# Reading a nanobody's grip on an ACT domain, one replacement at a time

The target is an ACT domain-containing protein from Candidatus Avacidaminococcus intestinavium, and the binder is a nanobody. ACT domains are small folds, often found in proteins that respond to amino acids. Every structure and every outcome here is computed; nothing was measured at the bench, so whether any of these designs binds is unknown.

Target sequence: MSDVLVVQASNEETLLPRLLRVLAQQGLKVKDLRMTISKDEQELELNIVLSTLCAEQAVRLLAKQVAVKNVVRTNRYWQDAI

Starting binder: QVQLVESGGGSVQPGESLRLSCQASGRIFSVLDMAWYRQAPGKQRELVARISDGGVMAYGDSAWGRFTISRDNTRNTVYLQMTSLNVEDTAVYYCNGALVGADGRIVGDDYWGRGTQVTVSS

This is the structural model for those sequences.
């Protein structure tokens, strides 16, 4: 079962704190997190592992946040990254 | 209140493409989050793709990289473009519409179409 969300967004300094606040307000606890920023620093990607099974509510919540462009719900816990 | 009618289903061979459409009746289409779900025999219904009222897309693991959701608010229609189809994509595909609050919860009941069959076989 997967609880990994991949979020693609515009790079704003306040985005990550805002996303963490809204997840916490809804009782959606983060187990693990990775963030990467594009070479030109215009885009960011978050990989968010929730400690509960990923609910459709979390997908809908993230899709409502300013700067978010795309959300992917996947069953892969970390790609083996290089 | 809102009726959803899917179309575009049918039988195709592996590797082929298919586009599903969902036409909504009613005046609130532009404020709804729209989604495609599918259910194969013996399996639970699963999210394929969702598009918010603001155009933000979300994809399930089975759809990522192959399927694209889009919407046209002037025609009250949501689309699912499916490419690189394989046998595992055989299912009834359902259109879903929901009013979604800022907290990600559905307000009231969501709306479902009756479904359209997609069959991928050689």
């Amino acid at each position: 079962m997967s609880d990994v969300l991949v979020v693609q967004a515009s790079n704003e300094e306040t985005l990550l704190p805002r996303l963490l606040r809204v997840l916490a307000q809804q009782g959606l606890k983060v187990k693990d997190l990775r963030m990467t920023i594009s070479k030109d620093e215009q885009e960011l990607e978050l990989n968010i592992v929730l400690s509960t099974l990923c609910a459709e509510q979390a997908v809908r919540l993230l899709a409502k946040q300013v700067a978010v462009k795309n959300v992917v719900r996947t069953n892969r816990y970390w790609q083996d990254a290089i | 209140q809102v009726q959803l009618v899917e179309s575009g289903g049918g039988s195709v061979q592996p590797g082929e493409s298919l586009r599903l459409s969902c036409q909504a009746s009613g005046r609130i289409f532009s404020v709804l989050d729209m989604a495609w779900y599918r259910q194969a025999p013996g399996k639970q219904r699963e999210l394929v793709a969702r598009i918010s009222d603001g155009g933000v897309m979300a994809y399930g693991d089975s759809a990522w990289g192959r399927f694209t959701i889009s919407r046209d608010n002037t025609r009250n229609t949501v689309y699912l473009q499916m490419t690189s189809l394989n046998v595992e994509d055989t299912a009834v595909y359902y259109c879903n519409g929901a009013l979604v609050g800022a907290d990600g919860r559905i307000v009231g009941d969501d709306y479902w179409g009756r479904g359209t069959q997609v069959t991928v076989s050689s």

Residues are numbered straight along each chain as shown, not by an antibody scheme.

The site on the target joins a helix, running from E56 to K64, to a strand, K69 to T74. The helix offers charge: E56 is negative, while R60 and K64 are positive. The strand offers its backbone.

In the starting model, CDR2 does much of the work. The binder's M57, Y59 and D61 pair backbone to backbone with the target's strand, and V56 rests on A63, V68 and K69. R50 forms a salt bridge with E56, while D33 in CDR1 and D53 in CDR2 do the same with K64. CDR3 covers the helix through V100, D103, G104 and I106.

Each mutant below is built on the best design so far and compared with it.

1. The first mutant carries G101R in CDR3. The old glycine has only a slight contact with the target's K64. After G101R, the binder, by prediction, likely binds far more loosely, so the glycine stays. The model finds no dependable pose for the mutant. A plausible reason is that arginine brings bulk and positive charge close to a lysine.

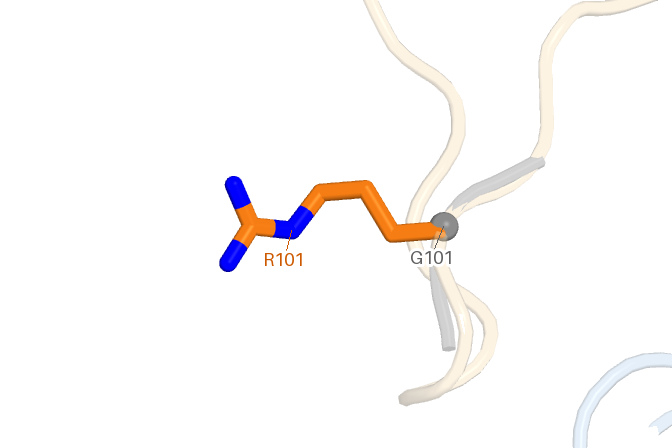
G101R laid onto the earlier design's pose, with the old side chain in gray and the new one in orange; no target residue is close enough to be drawn. These views use one predicted model apiece and draw its polar contacts as dashes; the text follows the consensus of the predictions, so the two can differ.

2. This mutant combines S52T in CDR2 with L99R and R105G in CDR3. S52 lightly meets the target's A63, L99 has no steady contact, and R105 lies against Q57. In comparison to the running best, the binder carrying S52T/L99R/R105G shows a predicted gain in affinity for the target, and all three replacements are carried forward. T52 now rests on A63 and K64, while G105 gives up Q57 and R99 touches nothing steadily. The contacts don't show which replacement matters.

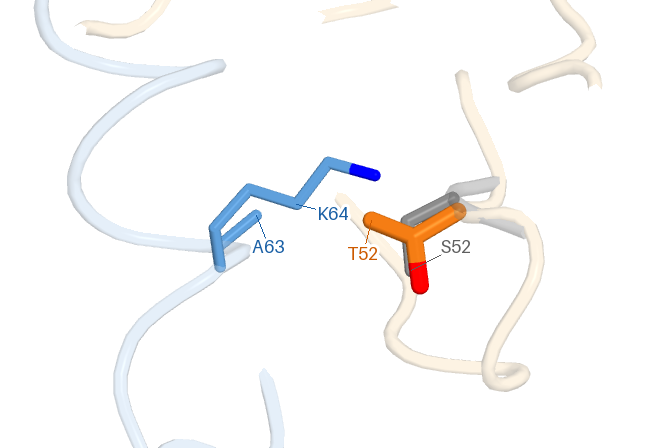
S52T, with the target's A63 and K64.

3. Three CDR3 residues change together: V100L, D103F and G104D. V100 covers the target's R60 and K64, D103 meets Q26 and bonds to Q57 through its backbone, and G104's backbone bonds to R60. Binding strength for the V100L/D103F/G104D variant seems, by prediction, far lower than for the running best, and none is kept. No reliable pose emerges, and the trio can't be untangled from this result alone.

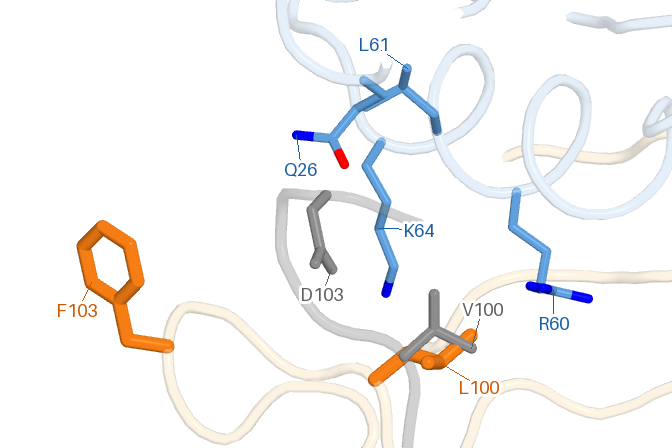
D103F and V100L laid onto the earlier design's pose, with the target's Q26, R60, L61 and K64.

4. V56R changes the CDR2 valine that sits against the target's A63, V68 and K69. With V56R, the binder is expected to bind far less tightly, and valine is retained. The model can't place the mutant with confidence. Arginine is probably too large for a spot that valine fills.

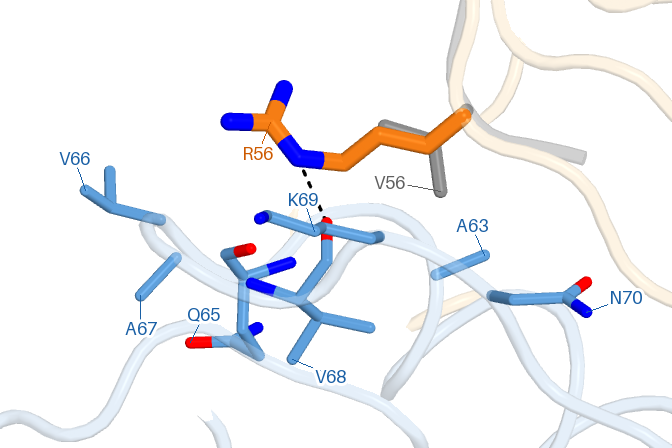
V56R, with the target's A63, Q65, V66, A67, V68, K69 and N70.

5. D103G trims a CDR3 aspartate to glycine. D103 touches the target's Q26 and makes a backbone hydrogen bond to Q57. D103G on the binder: predicted binding down vs. the running best, so D103 remains. G103 keeps only faint contact with Q26, Q57 and L61. Glycine's lack of a side chain, and the freedom this gives the loop, may explain the lost bond.

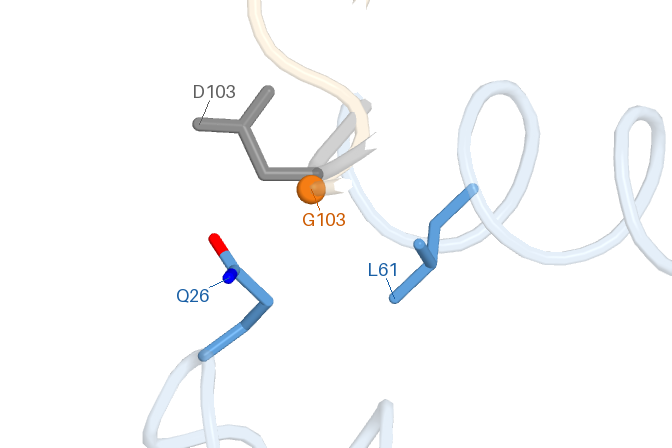
D103G, with the target's Q26 and L61.

6. D33Y replaces the CDR1 aspartate that forms a salt bridge with the target's K64. After D33Y, the binder, by prediction, likely binds far more loosely, and the aspartate is kept. There is no trustworthy pose to read. Tyrosine has no negative charge to offer the lysine, which is the likeliest cause.

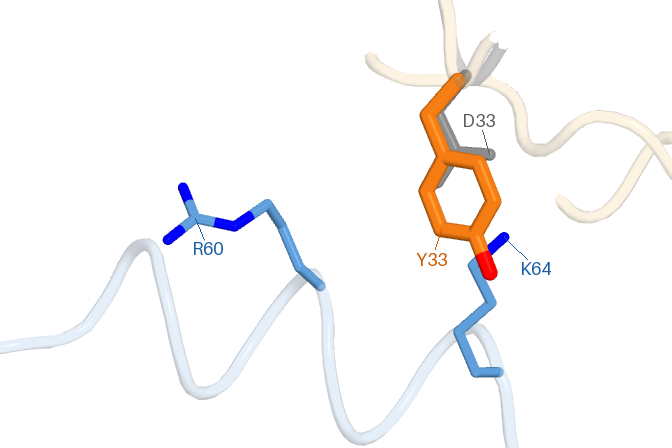
D33Y laid onto the earlier design's pose, with the target's R60 and K64.

7. A102L enlarges a CDR3 alanine that only grazes the target's L61 and Q65. In comparison to the running best, the binder carrying A102L shows no real change in predicted affinity for the target, and alanine stays. L102 makes similarly slight contacts, with K64 added. The extra greasy surface seems to find little to rest on.

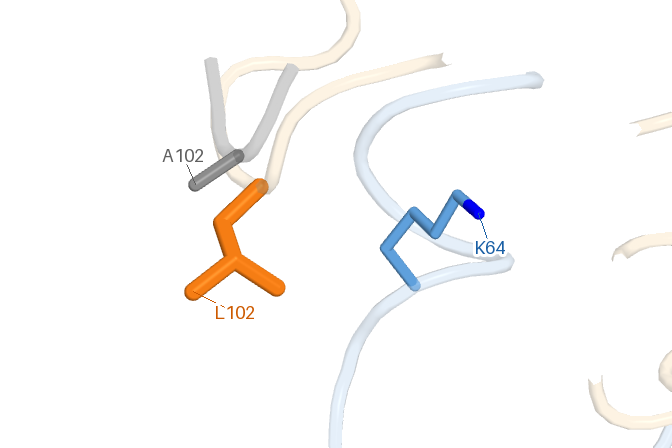
A102L, with the target's K64.

8. D33E, T52I and D53N arrive together, in CDR1 and CDR2. D33 and D53 both form salt bridges with the target's K64, and T52 rests on A63 and K64. Binding strength for the D33E/T52I/D53N variant seems, by prediction, far lower than for the running best, so all three are dropped. The pose is again uncertain. D53N removes a negative charge facing K64, but the other two changes may share the blame.

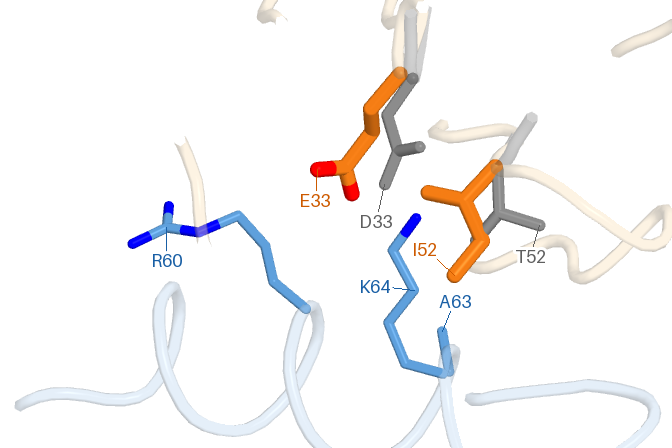
T52I and D33E laid onto the earlier design's pose, with the target's R60, A63 and K64.

9. V100F puts an aromatic ring in CDR3, where valine lies over the target's R60 and K64. With V100F, the binder is expected to bind far less tightly, and valine holds its place. The model offers no confident placement. The larger side chain probably doesn't fit here.

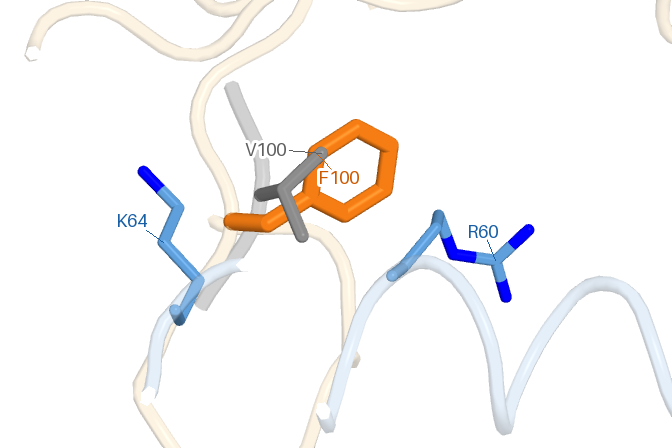
V100F, with the target's R60 and K64.

10. A58V adds bulk in CDR2, at an alanine resting on the target's V71. A58V on the binder: predicted binding far up vs. the running best, and V58 is carried forward. V58 rests on V59 instead. Elsewhere, Y37 meets E56, R50 forms a salt bridge with E56, and M57 pairs with the backbone of K69, though T52 loses A63. Valine's larger greasy surface probably suits this stretch better.

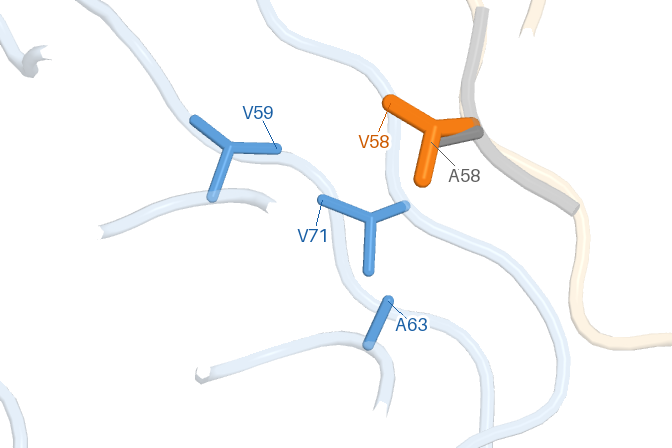
A58V, with the target's V59, A63 and V71.

11. M57T swaps a long greasy CDR2 side chain for a short polar one. M57 pairs backbone to backbone with the target's K69 and V71. After M57T, the binder is predicted to bind more tightly, and T57 is carried forward. Both backbone pairings remain, and the threonine side chain adds hydrogen bonds to N70 and to the backbone of K69. Those added bonds are the likely source of the gain, even though T52 loses its contact with K64.

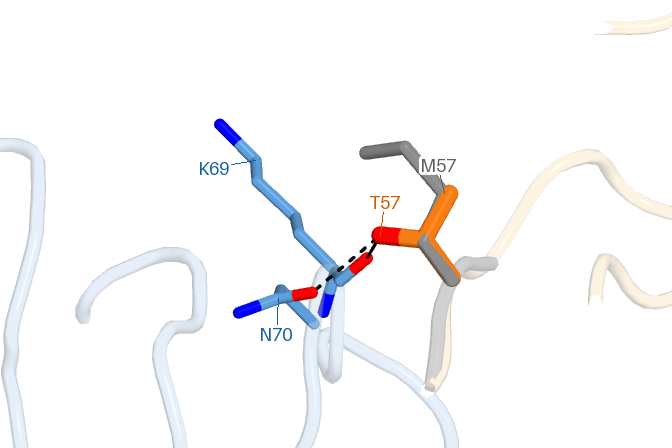
M57T, with the target's K69 and N70.

12. D103E lengthens the CDR3 aspartate while keeping its charge. D103 bonds to the target's Q57 through its backbone. In comparison to the running best, the binder carrying D103E shows no real change in predicted affinity for the target, and D103 stays. E103 makes the same backbone bond, which probably explains the even result.

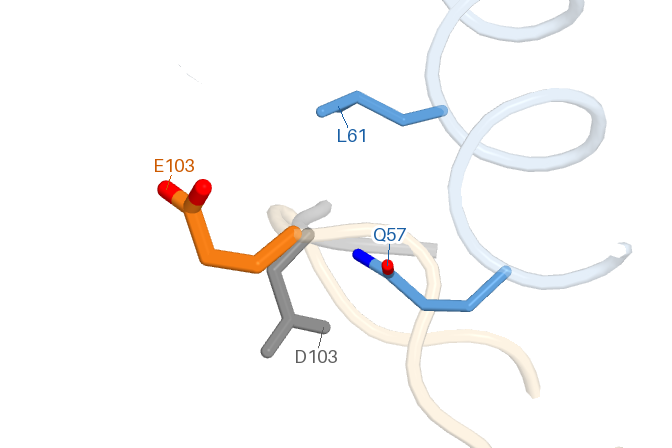
D103E, with the target's Q57 and L61.

13. T57N trades one polar CDR2 side chain for another. T57 pairs with the backbone of the target's K69 and V71, and its side chain bonds to N70 and to K69's backbone. Binding strength for the T57N variant seems, by prediction, lower than for the running best, so threonine is kept. N57 holds the backbone pairings but loses both side-chain bonds, the likely cost.

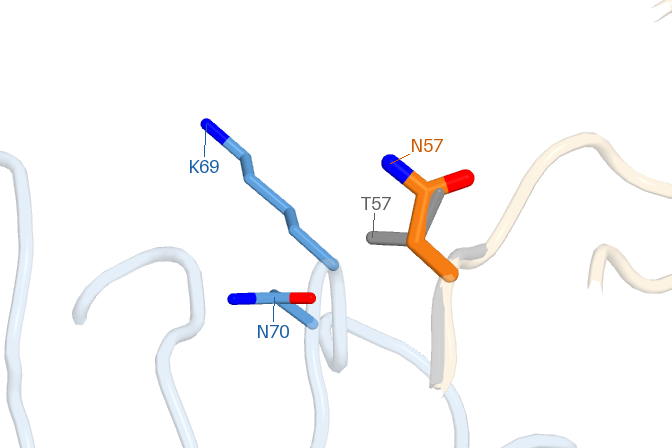
T57N, with the target's K69 and N70.

14. V58S makes the CDR2 residue resting on the target's V59 smaller and polar. With V58S, the binder is expected to bind far less tightly, and valine remains. S58 gains a side-chain hydrogen bond to V71's backbone, yet Y59 and D61 both lose their backbone pairing with R73. The new bond probably doesn't repay the lost greasy contact.

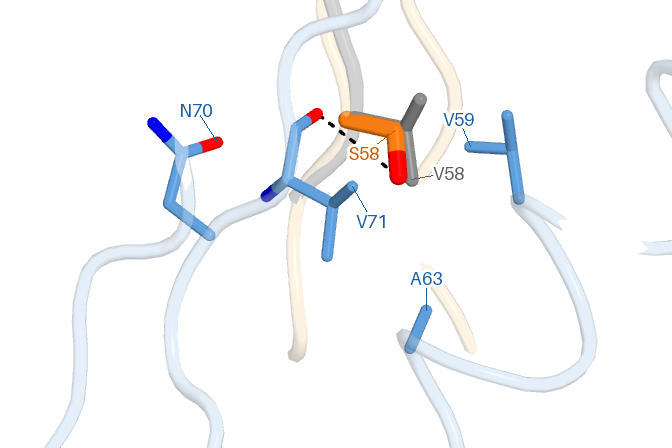
V58S, with the target's V59, A63, N70 and V71.

15. V100W places the largest aromatic side chain in CDR3, over the target's R60 and K64. V100W on the binder: predicted binding far down vs. the running best, so V100 stays. W100 still covers both residues, and T52 regains K64, but I106 loses R60. Tryptophan's size may disturb its neighbors; the contacts alone don't account for so large a drop.

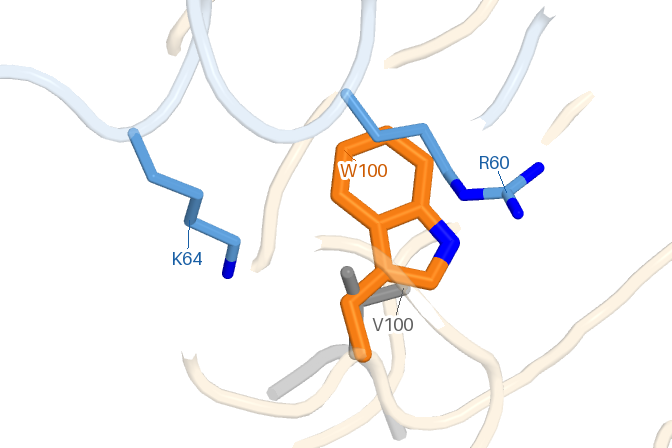
V100W, with the target's R60 and K64.

16. D33W replaces the CDR1 aspartate that forms a salt bridge with the target's K64. After D33W, the binder, by prediction, likely binds far more loosely, and D33 is kept. No pose can be trusted. As with tyrosine, the negative charge is gone, which is probably what hurts.

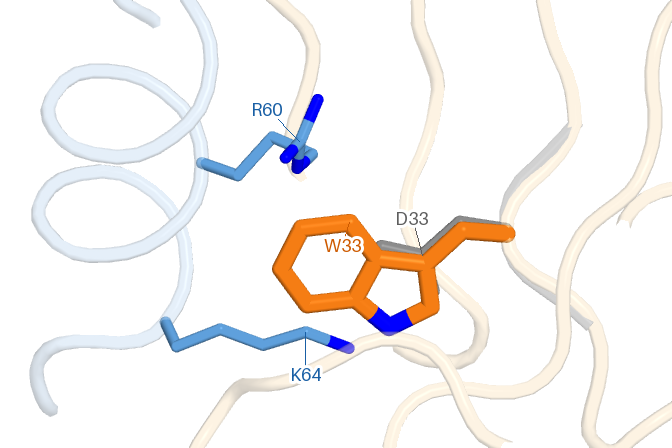
D33W laid onto the earlier design's pose, with the target's R60 and K64.

17. V56F enlarges the CDR2 valine resting on the target's A63, V68 and K69. In comparison to the running best, the binder carrying V56F shows a large predicted loss of affinity for the target, and valine stays. The model loses its confident pose. Phenylalanine is greasy too, so size is the likelier problem.

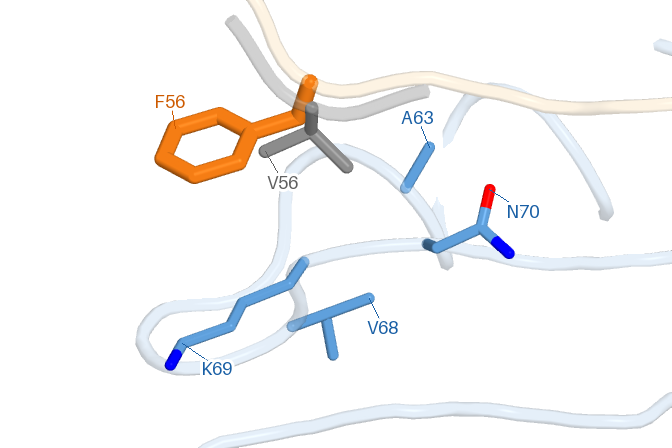
V56F, with the target's A63, V68, K69 and N70.

18. T57K, V58L and G104I combine two CDR2 changes with one in CDR3. T57 bonds to the target's K69 and N70 and pairs with V71, V58 rests on V59, and G104's backbone bonds to R60. Binding strength for the T57K/V58L/G104I variant seems, by prediction, far lower than for the running best, and all three are set aside. The pose is unclear. T57K puts a positive charge near K69, but no single change can be blamed.

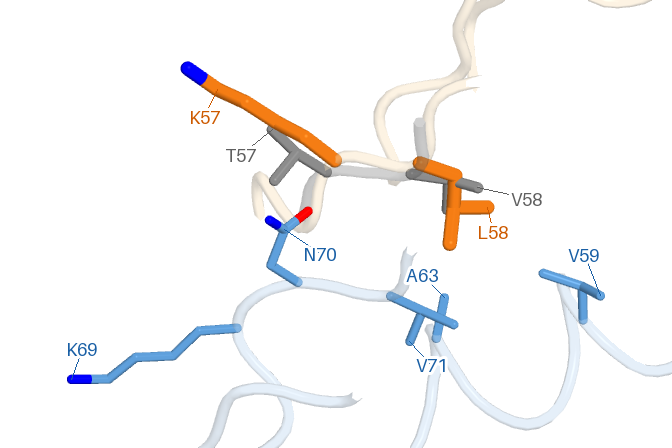
V58L and T57K, with the target's V59, A63, K69, N70 and V71.

19. R50T removes a CDR2 arginine that forms a salt bridge with the target's E56 and lies along R60. With R50T, the binder is expected to bind far less tightly, and R50 is retained. T50 rests on L61 in a different pose. Threonine can't replace the charge that pairs with E56, a probable reason for the shift.

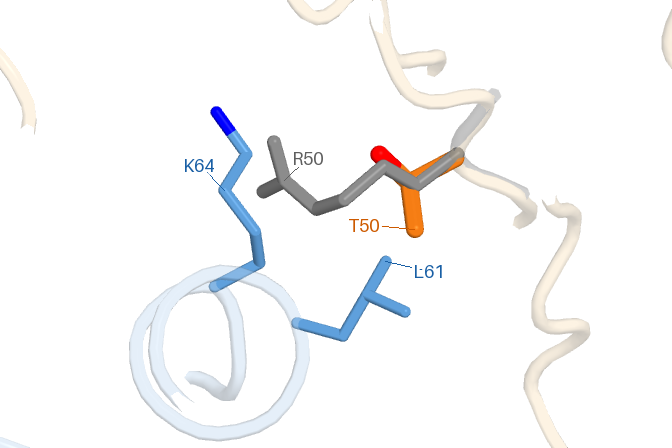
R50T, with the old binder laid onto the new pose and the target's L61 and K64.

The overall best is the design that took shape with M57T. It carries S52T, L99R, R105G, A58V and M57T, and is predicted to bind far more tightly than the start.

Final binder: QVQLVESGGGSVQPGESLRLSCQASGRIFSVLDMAWYRQAPGKQRELVARITDGGVTVYGDSAWGRFTISRDNTRNTVYLQMTSLNVEDTAVYYCNGARVGADGGIVGDDYWGRGTQVTVSS

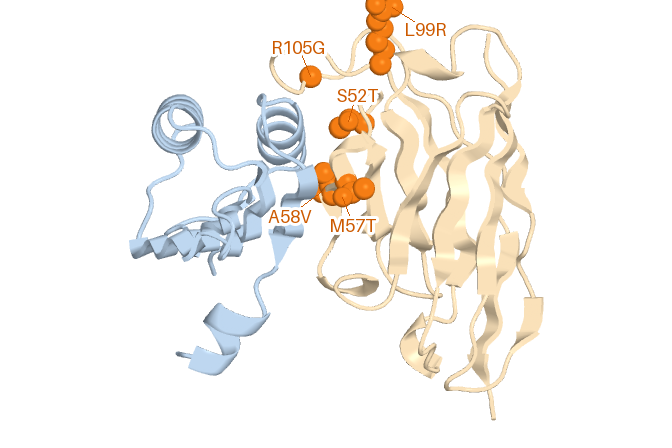
The whole final complex, with the target in pale blue, the binder in pale orange and the side chains that differ from the start as orange spheres.

## What this target wants from a binder

The predictions favor a CDR2 that pairs along the target's K69 to R73 strand and fits closely beside it. Position 57 favors threonine, whose side chain reaches N70 and K69's backbone; asparagine is polar too, but loses those bonds. Position 58 favors valine over alanine or serine. Leucine there was tried only in company, so its own effect is open. Position 56 favors valine, with arginine and phenylalanine both predicted to cost a great deal.

Charge should answer charge. The predictions favor an arginine at 50 facing the target's E56, and an aspartate at 33 facing K64. D53 also pairs with K64, but its replacement was tested only alongside others.

On the helix side, CDR3 favors a compact valine at 100; phenylalanine and tryptophan both fare badly, and leucine was tested only in a group. Position 103 accepts aspartate or glutamate, whose backbone bonds to Q57, but not glycine. G104 also bonds through its backbone, though its replacements never stood alone. Position 102 seems indifferent to a larger greasy residue.

What to avoid, then, is bulk at 56 and 100, arginine at 101, and the loss of charge at 33 or 50.